A nanobody against a response regulator receiver protein

This site on a response regulator receiver protein from Verrucomicrobiota poses a problem of mixed chemistry. Leucine, methionine and valine side chains lie among charged and polar groups on helices, strands and loops, so a binder has to cover the greasy parts while offering something to each polar group it takes out of water.

The target sequence: MKILVIEDDPTSLKLASEVLHAGGHVVMLATSADQAILSIKAVKPDVILLDLRLPGIQGAGVARQCREGTETHDIPIIAVTAFSDDYGKEQAMKAGCDAYIVKPINTRTLLRQIEEVVAAKARQTQTGS

The starting nanobody, numbered sequentially along its chain: QVQLQESGGGLVQAGGSLRLSCAASGSVSDEYQMGWYRQAPGKQRELLASIDFDGIELYADSVKDRFTISRDNAKNTVYLQINSLKPEDTAVYYCNSQSFEDDGSPSSYWGQGTQVTVSS

All structures and outcomes here are computed predictions, not measurements. Each design is compared with its parent, the best design so far, and substitutions are always in the binder.

At the outset, Gln33 in the binder's CDR1 hydrogen-bonds to the backbone of target Leu29. CDR2 meets the target helix bearing Lys14, Ser17, Glu18 and His21, CDR3 covers the region around target Pro10 and Thr31, and the framework rests against target Leu38, Ser39 and Ala42.

With Tyr59Leu + Gly104Ala installed, the nanobody is predicted to be an inferior binder. Binder position 59 only grazes target Val43 either way, while Ala104 in CDR3 brings a methyl group against target Pro10. Elsewhere, binder Asp30 loses its salt bridge to target Lys14, which may outweigh that small gain.

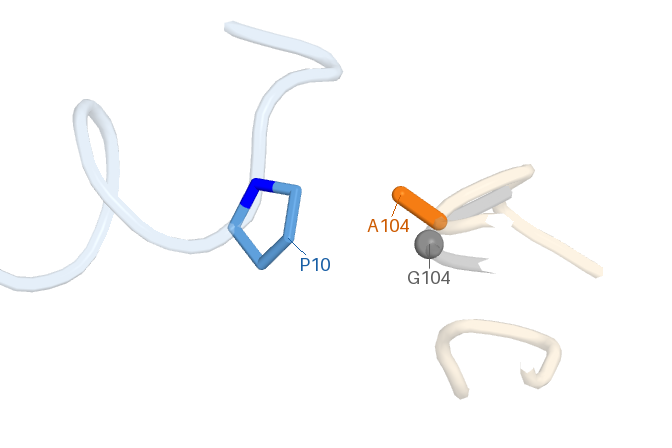
Gly104Ala beside target Pro10, with the old side chain gray, the new one orange and target residues blue. In every panel, a dashed line is a polar contact in that particular model; only those that persist from model to model count as bonds in the text.

Consider Asp54Leu + Ile56Asp, which improves predicted binding. In CDR2, Asp54 holds a negative charge near target Glu18, whereas Leu54 lies along target Ser17, Glu18 and His21. Ile56 simply leans on that histidine, but Asp56 hydrogen-bonds to it. Relief of repulsion and the new bond could both contribute, and the pair is carried forward as the parent.

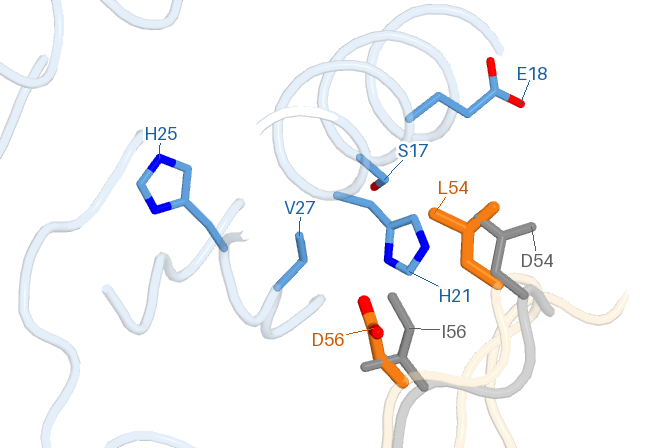
Asp54Leu + Ile56Asp with target Ser17, Glu18, His21, His25 and Val27.

Asp30Glu + Leu54Phe + Gln98Ile, compared with the parent, is predicted to reduce affinity. Binder Glu30 keeps the bridge to target Lys14, Phe54 gives up target Ser17, and Ile98 in CDR3 reaches target Leu29 and Thr31 as well as Gln35. The pose shifts, however, and binder Tyr32 leaves target Leu13 and Thr31, so the cost may lie in the rearrangement.

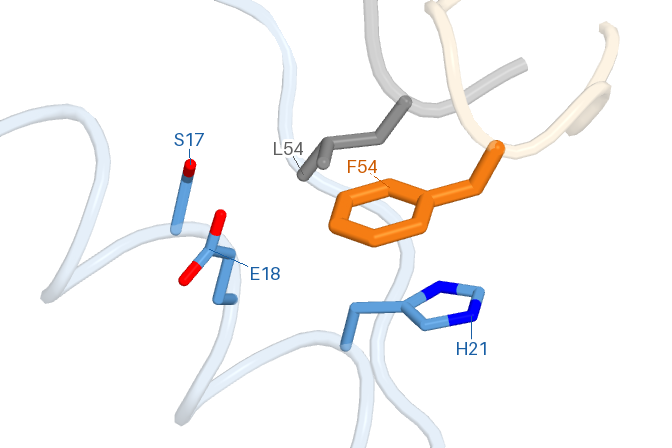
Leu54Phe with target Ser17, Glu18 and His21.

With Asp30Glu + Leu58Val + Pro106Leu in place, binding is expected to be weaker. All three positions keep their target partners: Lys14 for Glu30, Met28 and Val43 for Val58, and Asp8 and Thr31 for Leu106. Binder Tyr32 loses its hydrogen bond to target Gln35, while binder Asp56 gains one to the backbone of target Val27. These mixed changes offer no clear explanation.

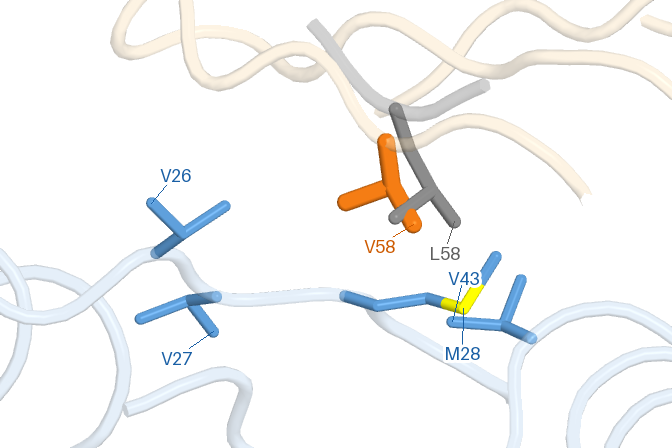
Leu58Val among target Val26, Val27, Met28 and Val43.

Consider Leu54Phe + Leu58Val, which worsens modelled binding. Phe54 meets the same target helix residues as leucine, and Val58 still touches target Met28 and Val43. Binder Asp52 slips off target Leu29, and binder Pro106 off target Asp8. A rigid ring may suit the helix less well than leucine does, though the contacts cannot assign the cost.

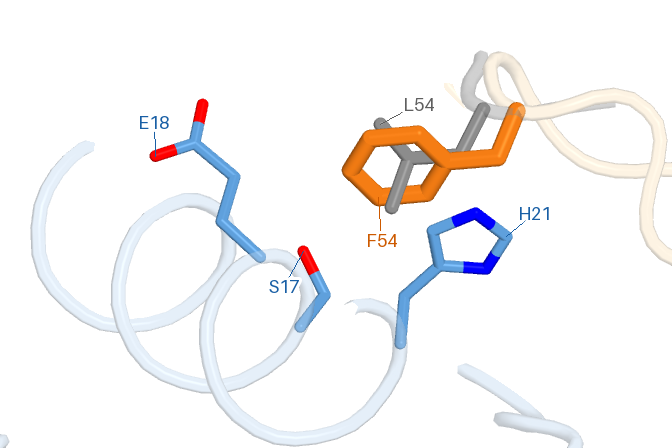
Leu54Phe beside target Ser17, Glu18 and His21.

Asp52Asn + Leu58Val + Gln98Ile is predicted to enhance affinity over the parent. Asn52 in CDR2 stays against target Leu29 and adds a hydrogen bond to the backbone of target Val27, plausibly because an amide can donate where a carboxylate cannot. Val58 and Ile98 keep their predecessors' partners. The gain, which belongs to the trio together, comes although binder Asp30 loses its bridge to target Lys14 and binder Tyr32 leaves target Thr31. This design becomes the parent.

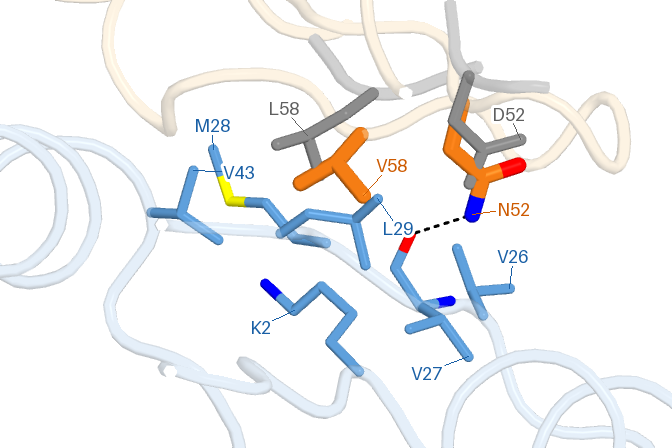
Asp52Asn + Leu58Val with target Val26, Val27, Met28, Leu29 and Val43.

With Phe100Arg + Gly104Phe installed, the nanobody is predicted to bind about equally well. In CDR3, Phe100 spans target Asp8, Asp9, Pro10, Leu13 and Thr31, but Arg100 retains only Pro10, and Phe104 finds no stable partner. Binder Pro106 picks up target Pro10 and Leu13, perhaps compensating. The parent is kept.

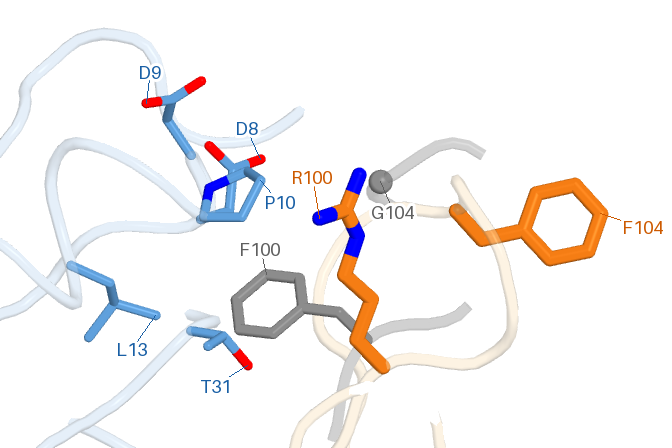
Phe100Arg + Gly104Phe with target Asp8, Asp9, Pro10, Leu13 and Thr31.

Take Tyr32Leu + Ile98Asn + Pro106Leu, which leaves computed binding about the same. Leu32 keeps target Pro10, Leu13 and Lys14 but no longer reaches Leu29. Asn98 replaces a nonpolar contact on target Gln35 with hydrogen bonds to it and to Thr31, and Leu106 adds target Asp8 and Pro10. Gains and losses seem to cancel, and the parent stands.

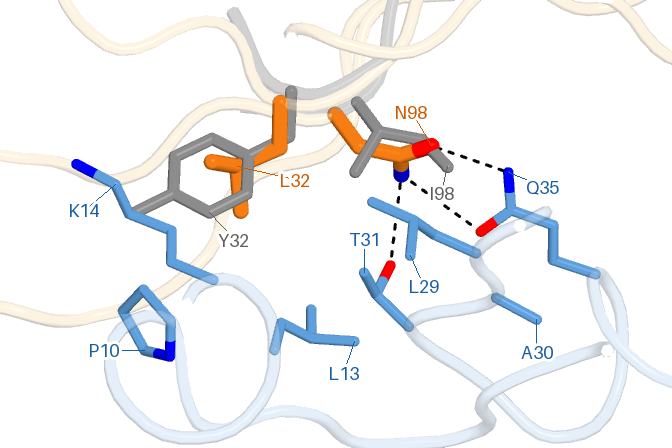
Tyr32Leu + Ile98Asn with target Pro10, Leu13, Lys14, Leu29, Thr31 and Gln35.

Leu54His + Ile98Leu is predicted to roughly preserve the parent's affinity. His54 covers target Ser17, Glu18 and His21 as leucine does, suggesting that this position need not be strictly hydrophobic. Leu98 exchanges target Gln35 for Leu29, Ala30 and Thr31. Neither substitution is carried forward.

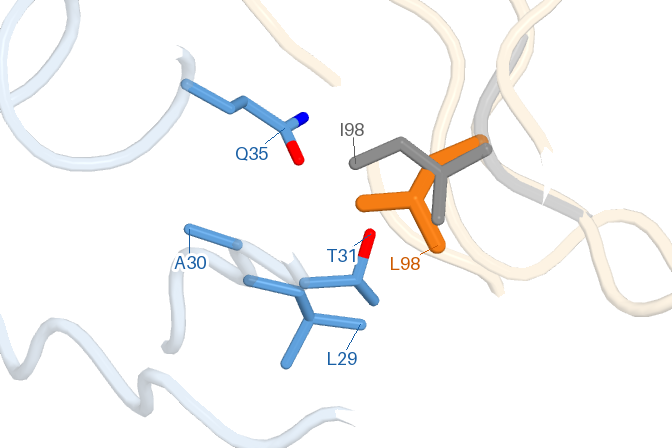
Ile98Leu near target Leu29, Ala30, Thr31 and Gln35.

With Ile98Val + Phe100Leu, the nanobody is expected to be a poorer binder. Both CDR3 side chains shrink: Val98 only brushes target Thr31 and Gln35, and Leu100 keeps just target Pro10 from the ring's broad footprint. Since Arg100 gives up the same contacts in a design that holds level, the trouble may be thinning both positions with nothing to compensate.

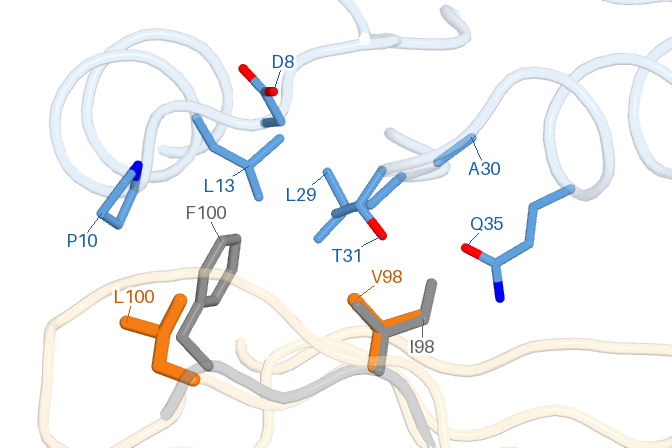
Ile98Val + Phe100Leu with target Asp8, Pro10, Leu13, Thr31 and Gln35.

Consider Asn52Glu + Asp56Gly + Phe100Tyr, which greatly worsens predicted binding. In the parent, binder Asn52 and Asp56 both hydrogen-bond to the backbone of target Val27, and Asp56 also bonds to target His21. Glu52 and Gly56 make none of these bonds, while Tyr100 retreats to target Asp9 and Pro10. Dismantling the polar network of CDR2 is a likely contributor.

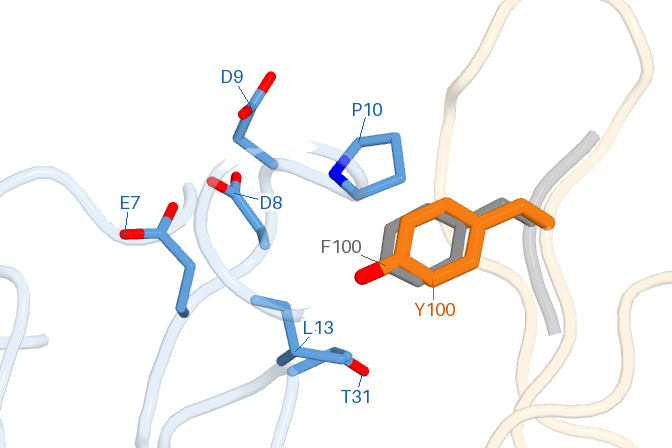
Phe100Tyr with target Asp8, Asp9, Pro10, Leu13 and Thr31.

Ser50Arg + Asp56His + Phe100Leu is predicted to reduce affinity sharply. The binder can no longer be placed reliably, so there are no new contacts to read. The parent's Ser50 just skims target Met28, and a long arginine there may crowd the interface, on top of losing the binder's Asp56 carboxylate and Phe100 ring.

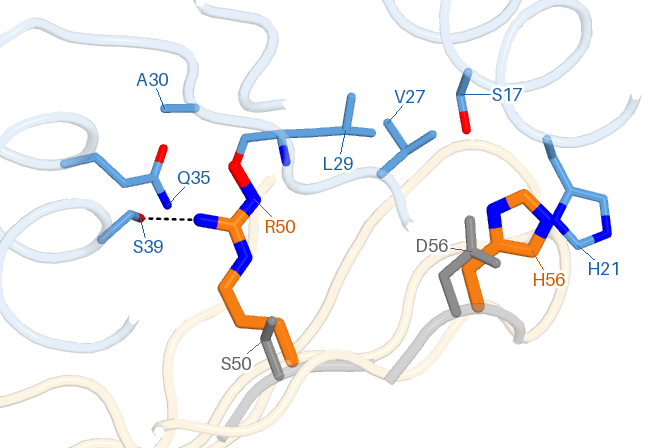
Ser50Arg + Asp56His with target Ser17, His21, Val27, Leu29, Gln35 and Ser39.

With Tyr32Trp + Ile98Leu + Ser108Asn installed, modelled binding is roughly equivalent. Trp32 holds target Pro10, Leu13 and Lys14 but, despite its size, loses Leu29. Leu98 again moves from target Gln35 to Leu29, Ala30 and Thr31, and Asn108 makes only glancing contact where serine has no steady partner. The extra bulk appears to buy nothing, and the parent stays.

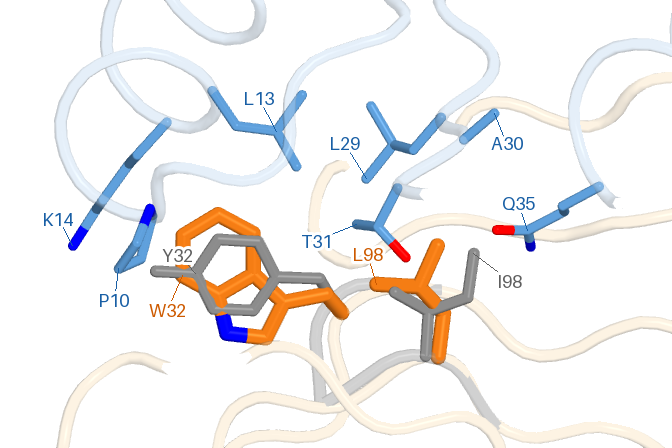
Tyr32Trp + Ile98Leu with target Pro10, Leu13, Lys14, Leu29, Ala30 and Thr31.

Take Asp56Tyr + Ser108Gln, which makes computed binding far worse. Tyr56 still hydrogen-bonds to target His21, but its backbone partner changes from target Val27 to His25. Gln108 gains a bond to target Ser32, while binder Tyr32 loses target Leu29 and binder Phe53 loses target Glu18. A bulky, neutral phenol may be a poor stand-in for a compact carboxylate.

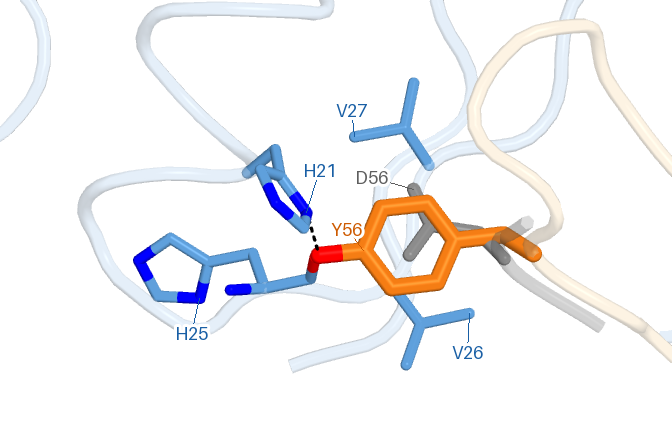
Asp56Tyr with target His21, His25, Val26 and Val27.

Asp56Asn + Ile98Gln + Pro106Phe, compared with the parent, is predicted to lower affinity greatly. Asn56 keeps the hydrogen bonds to target His21 and Val27 but fits less closely against them. Gln98 bonds to target Thr31, Phe106 spreads onto target Asp8, Pro10 and Leu13, and binder Asp61 loses a salt bridge to target Lys44. The contacts hardly explain so large a drop, though the missing charge at binder position 56 may matter.

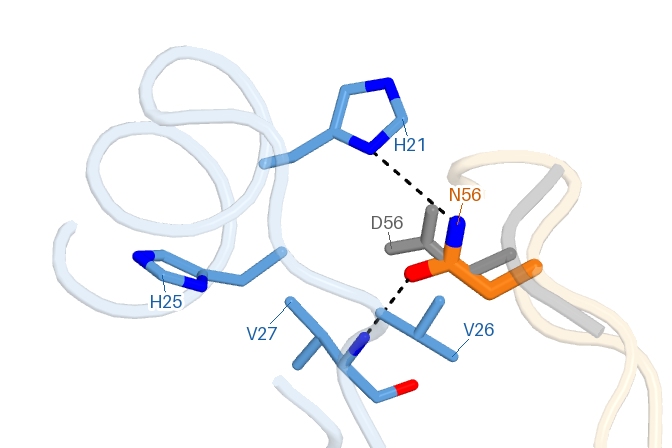
Asp56Asn with target His21, His25, Val26 and Val27.

With Phe53Asp + Leu54Phe + Ile98Val in place, the nanobody is predicted to bind less well. The binder's Phe53 lies across target Lys14, Ser17, Glu18 and Leu29, whereas Asp53 makes no lasting contact, perhaps being too short and repelled by the glutamate. Phe54 keeps leucine's partners, and Val98 trades target Gln35 for Leu29.

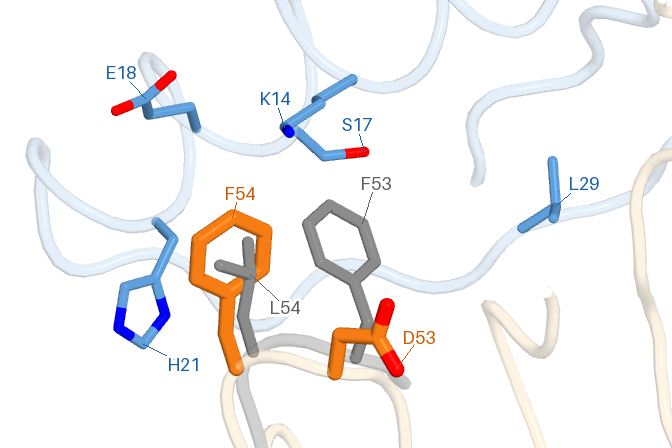
Phe53Asp + Leu54Phe with target Lys14, Ser17, Glu18, His21 and Leu29.

Consider Gln33Lys + Leu54His + Ile98Tyr, which severely weakens predicted binding. No trustworthy pose emerges. His54 is tolerated in an earlier design, so suspicion falls on Lys33, which replaces the amide bonded to the backbone of target Leu29, and on the bulk of Tyr98 near target Gln35.

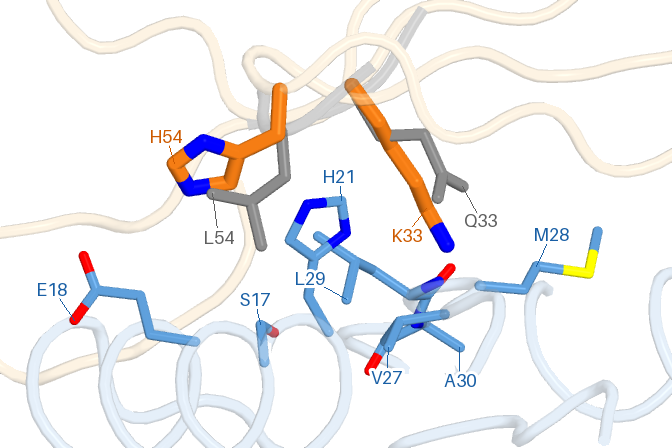
Gln33Lys + Leu54His laid onto the parent's pose, with target Ser17, Glu18, His21, Met28 and Leu29.

Gln33Thr + Phe53Trp + Gly104Met is predicted to reduce affinity. The shorter Thr33 loses the bond to the backbone of target Leu29, Trp53 gives up target Glu18, and Met104 scarcely reaches target Pro10. Binder Glu31 gains a bridge to target Lys14 but nears the like-charged Glu18, and binder Tyr32 lifts off target Leu13, Lys14 and Leu29. An unsettled CDR1 may account for the loss.

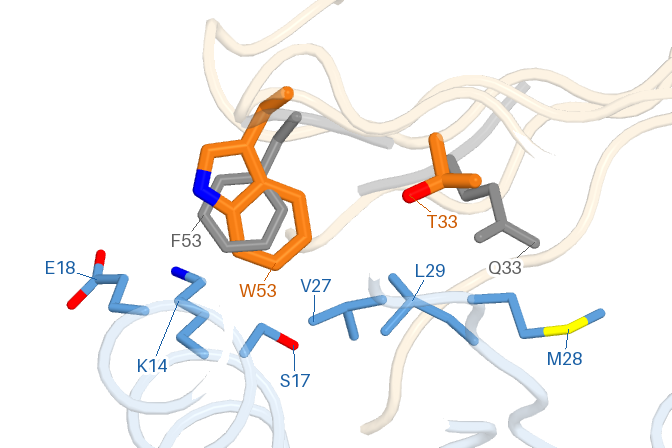
Gln33Thr + Phe53Trp with target Lys14, Ser17, Glu18 and Leu29.

The best design overall carries Asp52Asn + Asp54Leu + Ile56Asp + Leu58Val + Gln98Ile. Its interface is modelled with confidence, and it is predicted to bind far better than the starting nanobody.

Its sequence: QVQLQESGGGLVQAGGSLRLSCAASGSVSDEYQMGWYRQAPGKQRELLASINFLGDEVYADSVKDRFTISRDNAKNTVYLQINSLKPEDTAVYYCNSISFEDDGSPSSYWGQGTQVTVSS

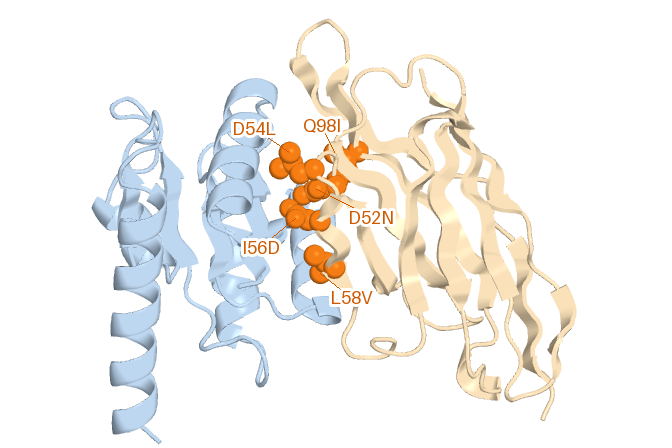
The final complex, with the target pale blue, the binder pale orange and side chains that differ from the start as orange spheres.

Because substitutions always come in groups here, preferences at single positions are inferences. The predictions chiefly favor a CDR2 with short polar side chains facing the target strand and nonpolar ones facing the helix: binder Asn52 and Asp56 bonding to the backbone of target Val27, Asp56 also engaging target His21, and binder Phe53 and Leu54 covering the surface around target Glu18. Every design that replaces Asp56 fares far worse, even with asparagine. At binder position 54 histidine is tolerated, while aspartate and phenylalanine look best avoided.

Beyond CDR2, the predictions favor keeping binder Gln33 on the backbone of target Leu29, and the framework against the helix around target Ala42. Binder position 32 accepts tyrosine, leucine or tryptophan, and position 98 accepts isoleucine, leucine or asparagine, with valine and tyrosine appearing there only in poorer designs. Binder Phe100 covers the most surface of the residues tried there, though it is not indispensable. Enlarging binder positions 104, 106 and 108 brings no predicted benefit, and long, positively charged side chains at binder positions 33 and 50 are best avoided, since each accompanies the loss of a reliable pose.